The target is the bacterial glycine cleavage system H protein. Its site is a patch of strands and loops that mixes exposed hydrophobic side chains with acidic ones.

Target sequence: MTTYYSEDHEWITVEGDTATLGITKHAADQLGEVVFIEQQDSGEEFEKGGEIGVIESVKAASEIYAPLDGEITEVNEDLADNPSALNEDPEGAAWIYKIKLSDSSQLEDLMDLDGYKALIG

Starting minibinder, 65 residues: MNPIVVIVTYVLELHRIFVEAIIQLLERLGFDERDIRMVKREIKRQFRRFMRRLIRLLRELRRRQ

Predicted complex (target, then binder):
Amino acid sequence: MTTYYSEDHEWITVEGDTATLGITKHAADQLGEVVFIEQQDSGEEFEKGGEIGVIESVKAASEIYAPLDGEITEVNEDLADNPSALNEDPEGAAWIYKIKLSDSSQLEDLMDLDGYKALIG
Amino acid sequence: MNPIVVIVTYVLELHRIFVEAIIQLLERLGFDERDIRMVKREIKRQFRRFMRRLIRLLRELRRRQ
Repeated sequence: MTTYYSEDHEWITVEGDTATLGITKHAADQLGEVVFIEQQDSGEEFEKGGEIGVIESVKAASEIYAPLDGEITEVNEDLADNPSALNEDPEGAAWIYKIKLSDSSQLEDLMDLDGYKALIG
Repeated sequence: MNPIVVIVTYVLELHRIFVEAIIQLLERLGFDERDIRMVKREIKRQFRRFMRRLIRLLRELRRRQ
């Protein structure tokens, strides 16, 4: 398993041709108290840079952007009833999607943890 | 507690009750599972759009205060 990060503050933990996707703790902290998340359905395909969801907090909206091409294979349905989980454990229990990767070479464009730490300062 | 949190929590609870009632009614009226899934999907889509608009409006109203 290897975890990569995007400039849009998404994390992706990859295992073979599948992955789990969510937002970083930094992104969650910047949002403040999350009240709602708009998620797409299983089976939806997406392209790198495309909008795959929206997180609404008490102070802001934040779009979720696909860090690479793929297909949603599973949606974390707990987040619909318990969106504050994104504040509590965004990099663990509050994963947003499981996805199937279309082109694993796209991982080369993403950061490891050290690169991401340098990005957020 | 932030008023937006209070309102959204209440609306989410009312939505759960509404969806359950609609599904039970459709079952008693004899709709099959495929048709019920289609109705659920449409209700979910419209609810997501409504919530996004509601929350954004509530944030705007708070800014004006």

Every structure and effect on binding described here comes from computation, not experiment. Each variant is compared with the parent sequence, the best design so far, which stays unchanged unless noted. Swaps are always in the binder, and target residues are marked as such.

Q: Asn2 rests against target Val58, and Lys44 forms a salt bridge with target Asp41. In the model, does swapping Asn2 to Arg and Lys44 to His tighten or loosen the complex?

A: It loosens the modelled complex, leaving no reliable placement for the binder. Histidine is mostly uncharged, so losing the salt bridge may contribute.

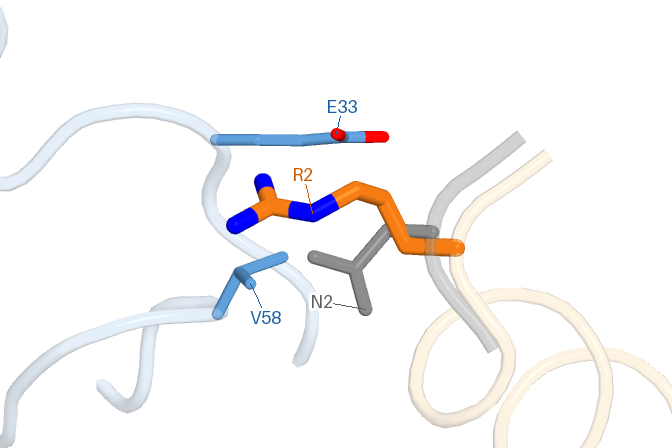
Asn2 to Arg near target Glu33 and Val58, with the old side chain gray, the new one orange and target residues blue. Throughout, dashed lines are the polar contacts of just the one model drawn; the text follows the consensus of the predictions, so the two can differ.

Q: Ile4 grazes target Val58, while Arg16 has no lasting contact. Should I expect Ile4 to Tyr and Arg16 to Tyr to leave binding intact, or change it?

A: Expect a change for the worse. The binder's position becomes uncertain, perhaps because bulky rings fit poorly at the interface's edges.

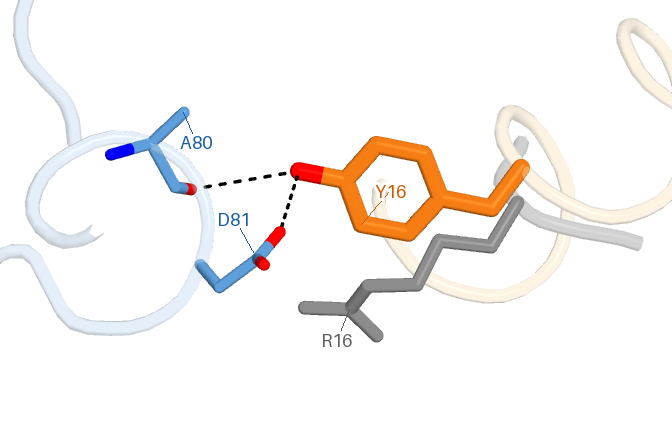
Arg16 to Tyr near target Ala80 and Asp81.

Q: Asn2 meets target Val58, and Met51 lies against target Phe36. Is the interaction likely to be reinforced by Asn2 to Ile and Met51 to Leu?

A: No, likely badly undermined. No dependable arrangement emerges, so contacts cannot show which swap is responsible.

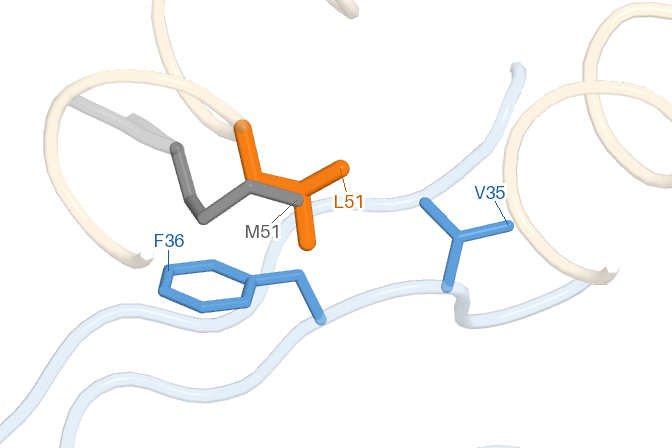
Met51 to Leu near target Val35 and Phe36.

Q: Arg16 and Glu20, in the first helix, make no stable target contact. Does swapping Arg16 to Lys and Glu20 to Asp tighten or loosen the modelled complex?

A: Neither; it is about unchanged. Lys16 just reaches target Asp81, and Asp20 stays free. Both swaps preserve charge outside the main interface, which probably explains the tolerance.

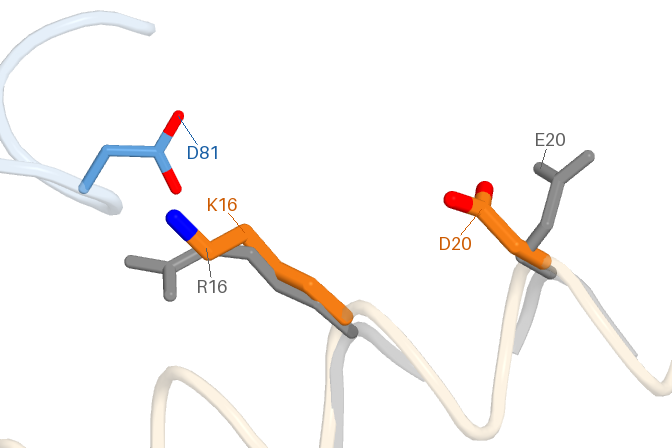
Arg16 to Lys and Glu20 to Asp, with target Asp81.

Q: Ile4 brushes target Val58, and Leu12 leans on target Phe36. Should I expect Ile4 to Leu and Leu12 to Tyr to preserve binding, or change it?

A: Change it, for the worse, in a prediction that finds no settled fit. Tyrosine may be too large beside target Phe36, though Leu4 could also matter.

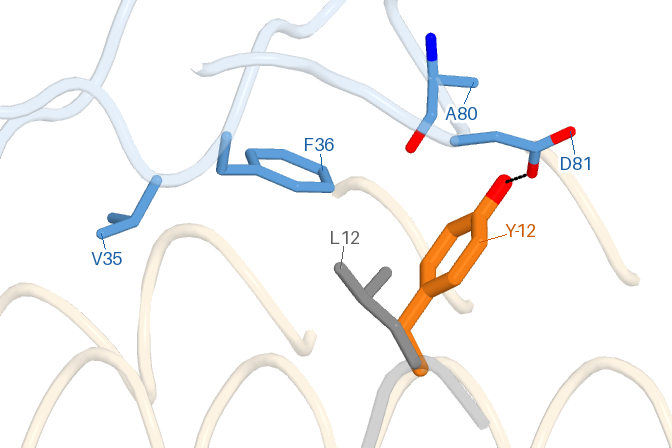
Leu12 to Tyr near target Val35, Phe36, Ala80 and Asp81.

Q: In the second helix, Arg52 pairs with target Glu38 and Glu56, while Arg59 pairs with target Glu56 and hydrogen-bonds to the adjoining backbone. Is the interaction likely to be reinforced by Arg52 to Val and Arg59 to Leu?

A: No, likely severely undermined, with no clear docking position. Hydrocarbon side chains cannot replace these polar links, and presumably leave the target's acids without partners.

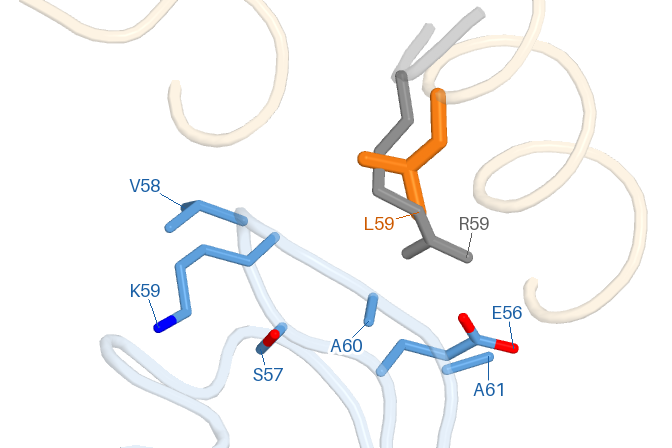
Arg59 to Leu beside target Glu56 through Ala61.

Q: Val5 touches target Glu33 and Val35, and Ile55 sits against target Val35, Phe36 and Glu56. In the model, does swapping Val5 to Leu and Ile55 to Glu tighten or loosen the complex?

A: It greatly loosens the modelled complex, whose geometry becomes unreliable. A negative charge between hydrophobic residues and target Glu56 is a plausible cause, although Leu5 may share the blame.

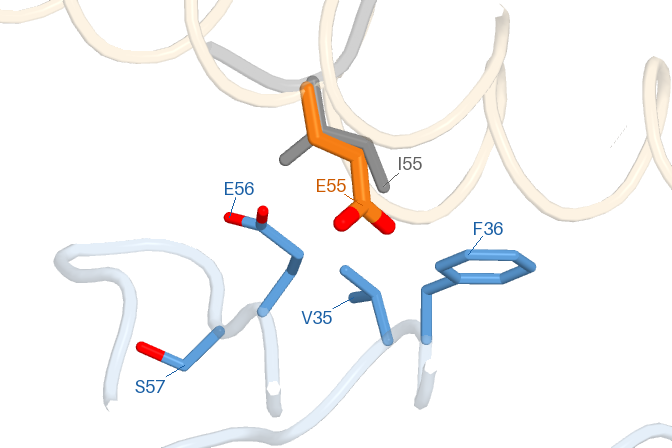
Ile55 to Glu, overlaid on the parent's pose, near target Val35, Phe36 and Glu56.

Q: Leu12 contacts target Phe36, while Arg62 has no regular target partner. Should I expect Leu12 to Ile and Arg62 to Gln to leave binding intact, or change it?

A: Expect a change for the better. Ile12 lightly touches target Val35, Phe36, Ala80 and Asp81, and Gln62 grazes target Val58. Binder Phe47 now meets target Phe36, suggesting better packing around that ring. Both swaps enter the parent sequence.

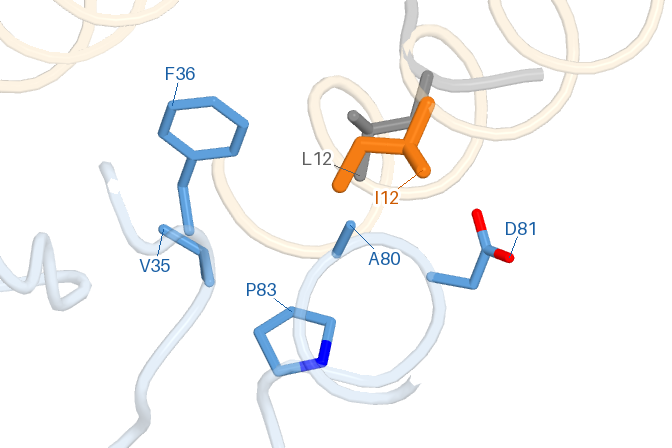
Leu12 to Ile near target Val35, Phe36, Ala80 and Asp81.

Q: Arg52 pairs with target Glu38, and Arg59 holds target Glu56 through Ala60. Is the interaction likely to be reinforced by Arg52 to Ala and Arg59 to Trp?

A: No, likely undermined. Ala52 loses contact, and Trp59 only skims target Glu56. The binder shifts, its first helix giving up contacts with target Glu33 and Val35 and gaining others at target Asp81 and Pro83. The lost salt bridges probably contribute to the decline.

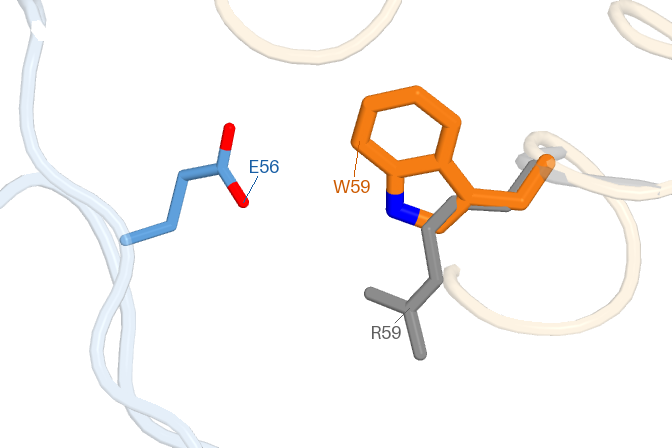
Arg59 to Trp near target Glu56, with the parent overlaid on the new pose.

Q: Met51 and Ile55 both touch target Phe36, and Ile55 also meets target Val35 and Glu56. Does swapping Met51 to Val and Ile55 to Tyr tighten or loosen the modelled complex?

A: Neither; predicted binding is about the same. Both residues still reach target Phe36, and Tyr55 hydrogen-bonds to target Glu56. The binder shifts, and gains at target Asp81 and Pro83 may offset losses near its own N-terminus.

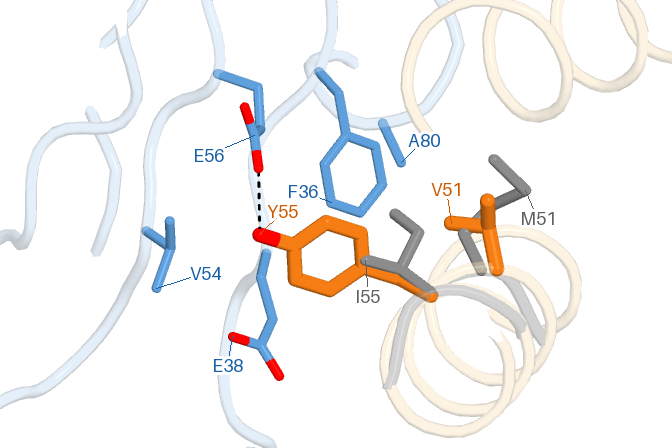
Met51 to Val and Ile55 to Tyr near target Phe36, Glu38 and Glu56, with the parent overlaid on the new pose.

Q: Binder Arg56 and Arg59 both form salt bridges with target Glu56. Should I expect Arg56 to Glu and Arg59 to Trp to preserve binding, or change it?

A: Expect it to become much worse, with no trustworthy placement. The earlier Trp59 variant suffers less, so repulsion between the new glutamate and target Glu56 may add to the damage.

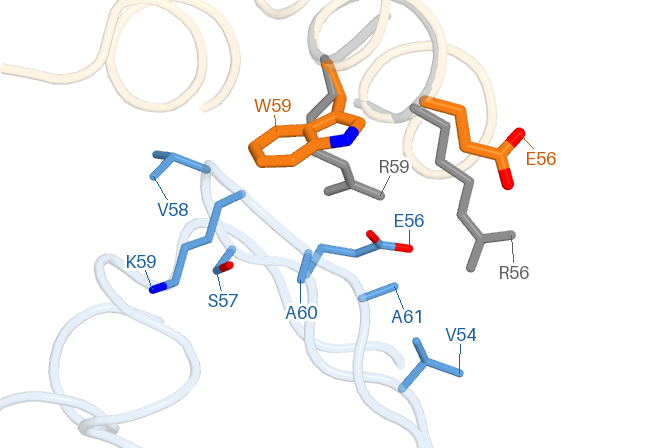
Arg56 to Glu and Arg59 to Trp, overlaid on the parent's pose, near target Val54 and Glu56 through Ala61.

Q: Arg16 now grazes target Asp81, and Arg52 pairs with target Glu38. Is the interaction likely to be reinforced by Arg16 to Val and Arg52 to Ala?

A: No, likely undermined. Val16 still grazes target Asp81, while Ala52 only brushes target Glu56. A new salt bridge from Lys44 to target Glu77 apparently fails to make up for the lost one.

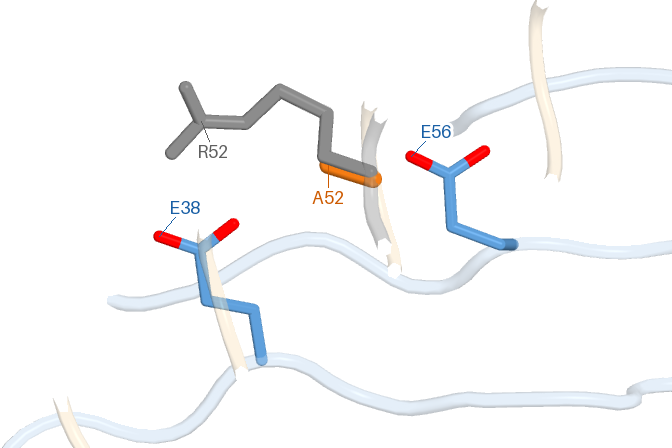
Arg52 to Ala near target Glu38 and Glu56.

Q: Val5 rests on target Glu33 and Val35, while Arg48 links to target Asp41 and the backbone of target Gln39. In the model, does swapping Val5 to Thr and Arg48 to Asn tighten or loosen the complex?

A: It greatly tightens the modelled complex. Thr5 keeps valine's contacts and adds a hydrogen bond to target Glu33, while Asn48 settles against target Glu38. Lys44 takes over the bond to target Gln39, and Arg59 gains one to the backbone of target Ala60. These bonds may explain the gain, though neither swap can be credited alone. Both join the parent sequence.

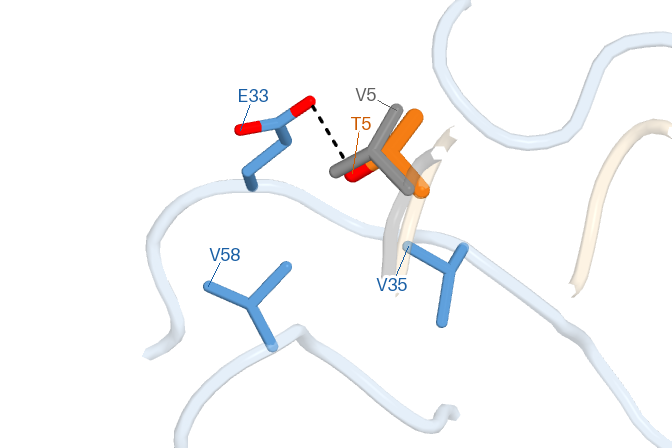
Val5 to Thr near target Glu33, Val35 and Val58.

Q: Val8 sits on target Val35, and Arg59 lies along target Glu56 through Ala60. Should I expect Val8 to Phe and Arg59 to Tyr to leave binding intact, or change it?

A: Expect a large change for the worse, with no well-defined complex. Tyrosine cannot reproduce arginine's salt bridge, and phenylalanine may crowd target Val35.

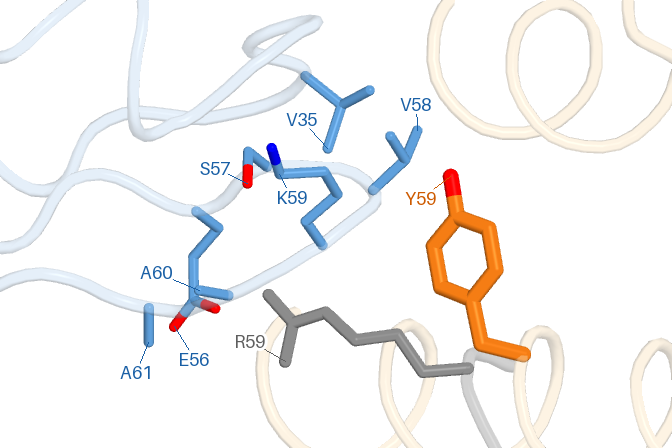
Arg59 to Tyr near target Val35 and Glu56 through Ala61.

Q: Lys44 links to target Gln39 and Asp41, and Phe47 meets target Phe36. Is the interaction likely to be reinforced by Lys44 to Tyr and Phe47 to Val?

A: No, likely strongly undermined. Neither new residue keeps hold of the target. Asn48 and Arg52 now touch target Phe36, but apparently cannot replace the lost polar links and aromatic packing.

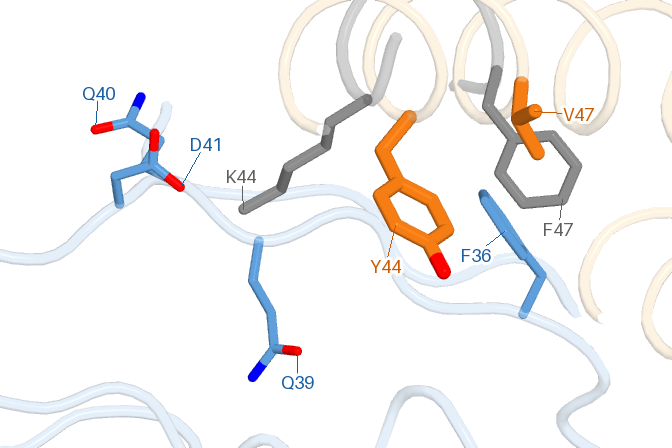
Lys44 to Tyr and Phe47 to Val near target Phe36, Gln39 and Asp41.

Q: Val11 and Leu14, in the first helix, lack lasting target contacts. Does swapping Val11 to Ile and Leu14 to Lys tighten or loosen the modelled complex?

A: Neither; it is essentially unchanged, probably because both new side chains also lie outside the interface.

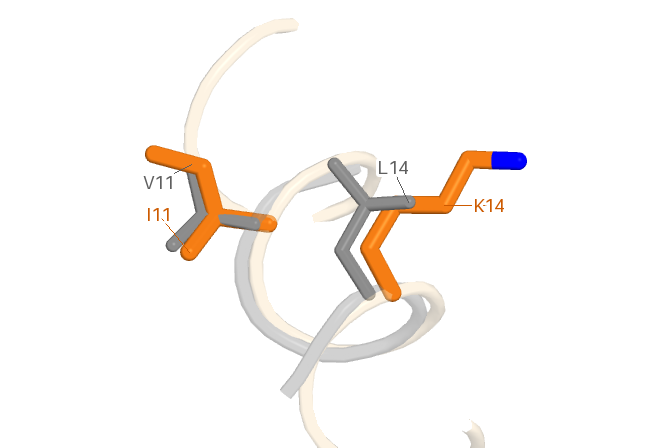
Val11 to Ile and Leu14 to Lys, with no target residue close enough to draw.

Q: Ile23 has no stable target contact, while Phe47 rests on target Phe36. Should I expect Ile23 to Asp and Phe47 to Tyr to leave binding intact, or change it?

A: Expect it to stay intact. Asp23 remains unengaged, and Tyr47 still meets target Phe36, so keeping the ring seems sufficient. Contacts gained elsewhere bring no clear benefit.

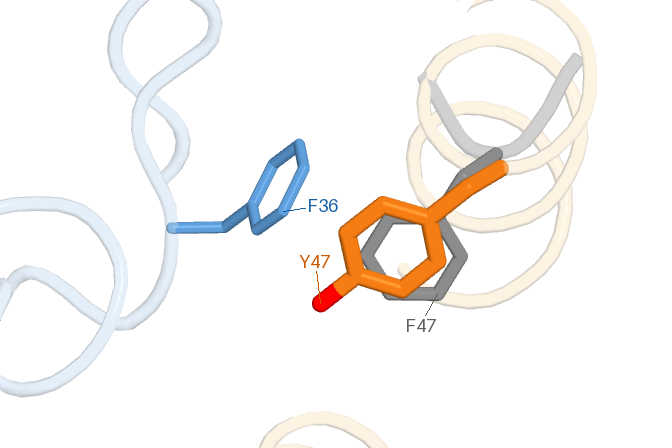
Phe47 to Tyr beside target Phe36.

The best design carries Val5 to Thr, Leu12 to Ile, Arg48 to Asn and Arg62 to Gln, and is predicted to bind far better than the start.

Final sequence: MNPITVIVTYVIELHRIFVEAIIQLLERLGFDERDIRMVKREIKRQFNRFMRRLIRLLRELQRRQ

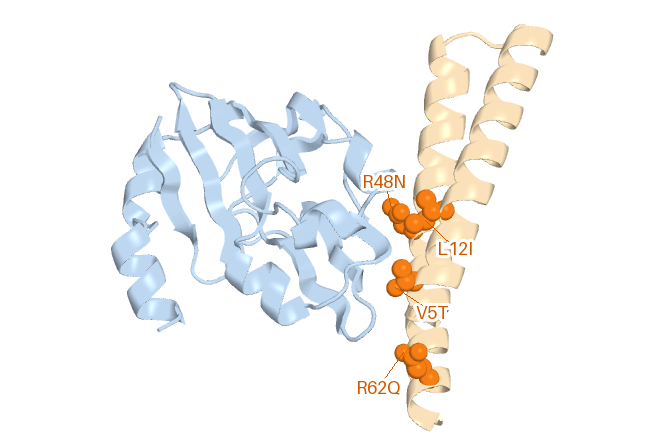
The final complex, with the target pale blue, the binder pale orange and the changed side chains as orange spheres.

The predictions favor a hydrophobic center, with binder Val8 on target Val35 and binder Ile12, Phe47, Met51 and Ile55 around target Phe36. Tyr47 is tolerated, as is Val51 together with Tyr55. Around this center they favor positive side chains facing acids: Lys44 at target Asp41, Arg52 at target Glu38, and Arg59 at target Glu56 and the neighboring backbone. Small polar residues, Thr5 and Asn48, are favored as a pair.

Because the swaps come in pairs, individual blame is uncertain. Still, the predictions argue against removing the positive charges at binder positions 44, 52 and 59, placing acids at 55 or 56, putting large rings at 4, 8 or 12, and replacing Asn2 with a bulkier residue.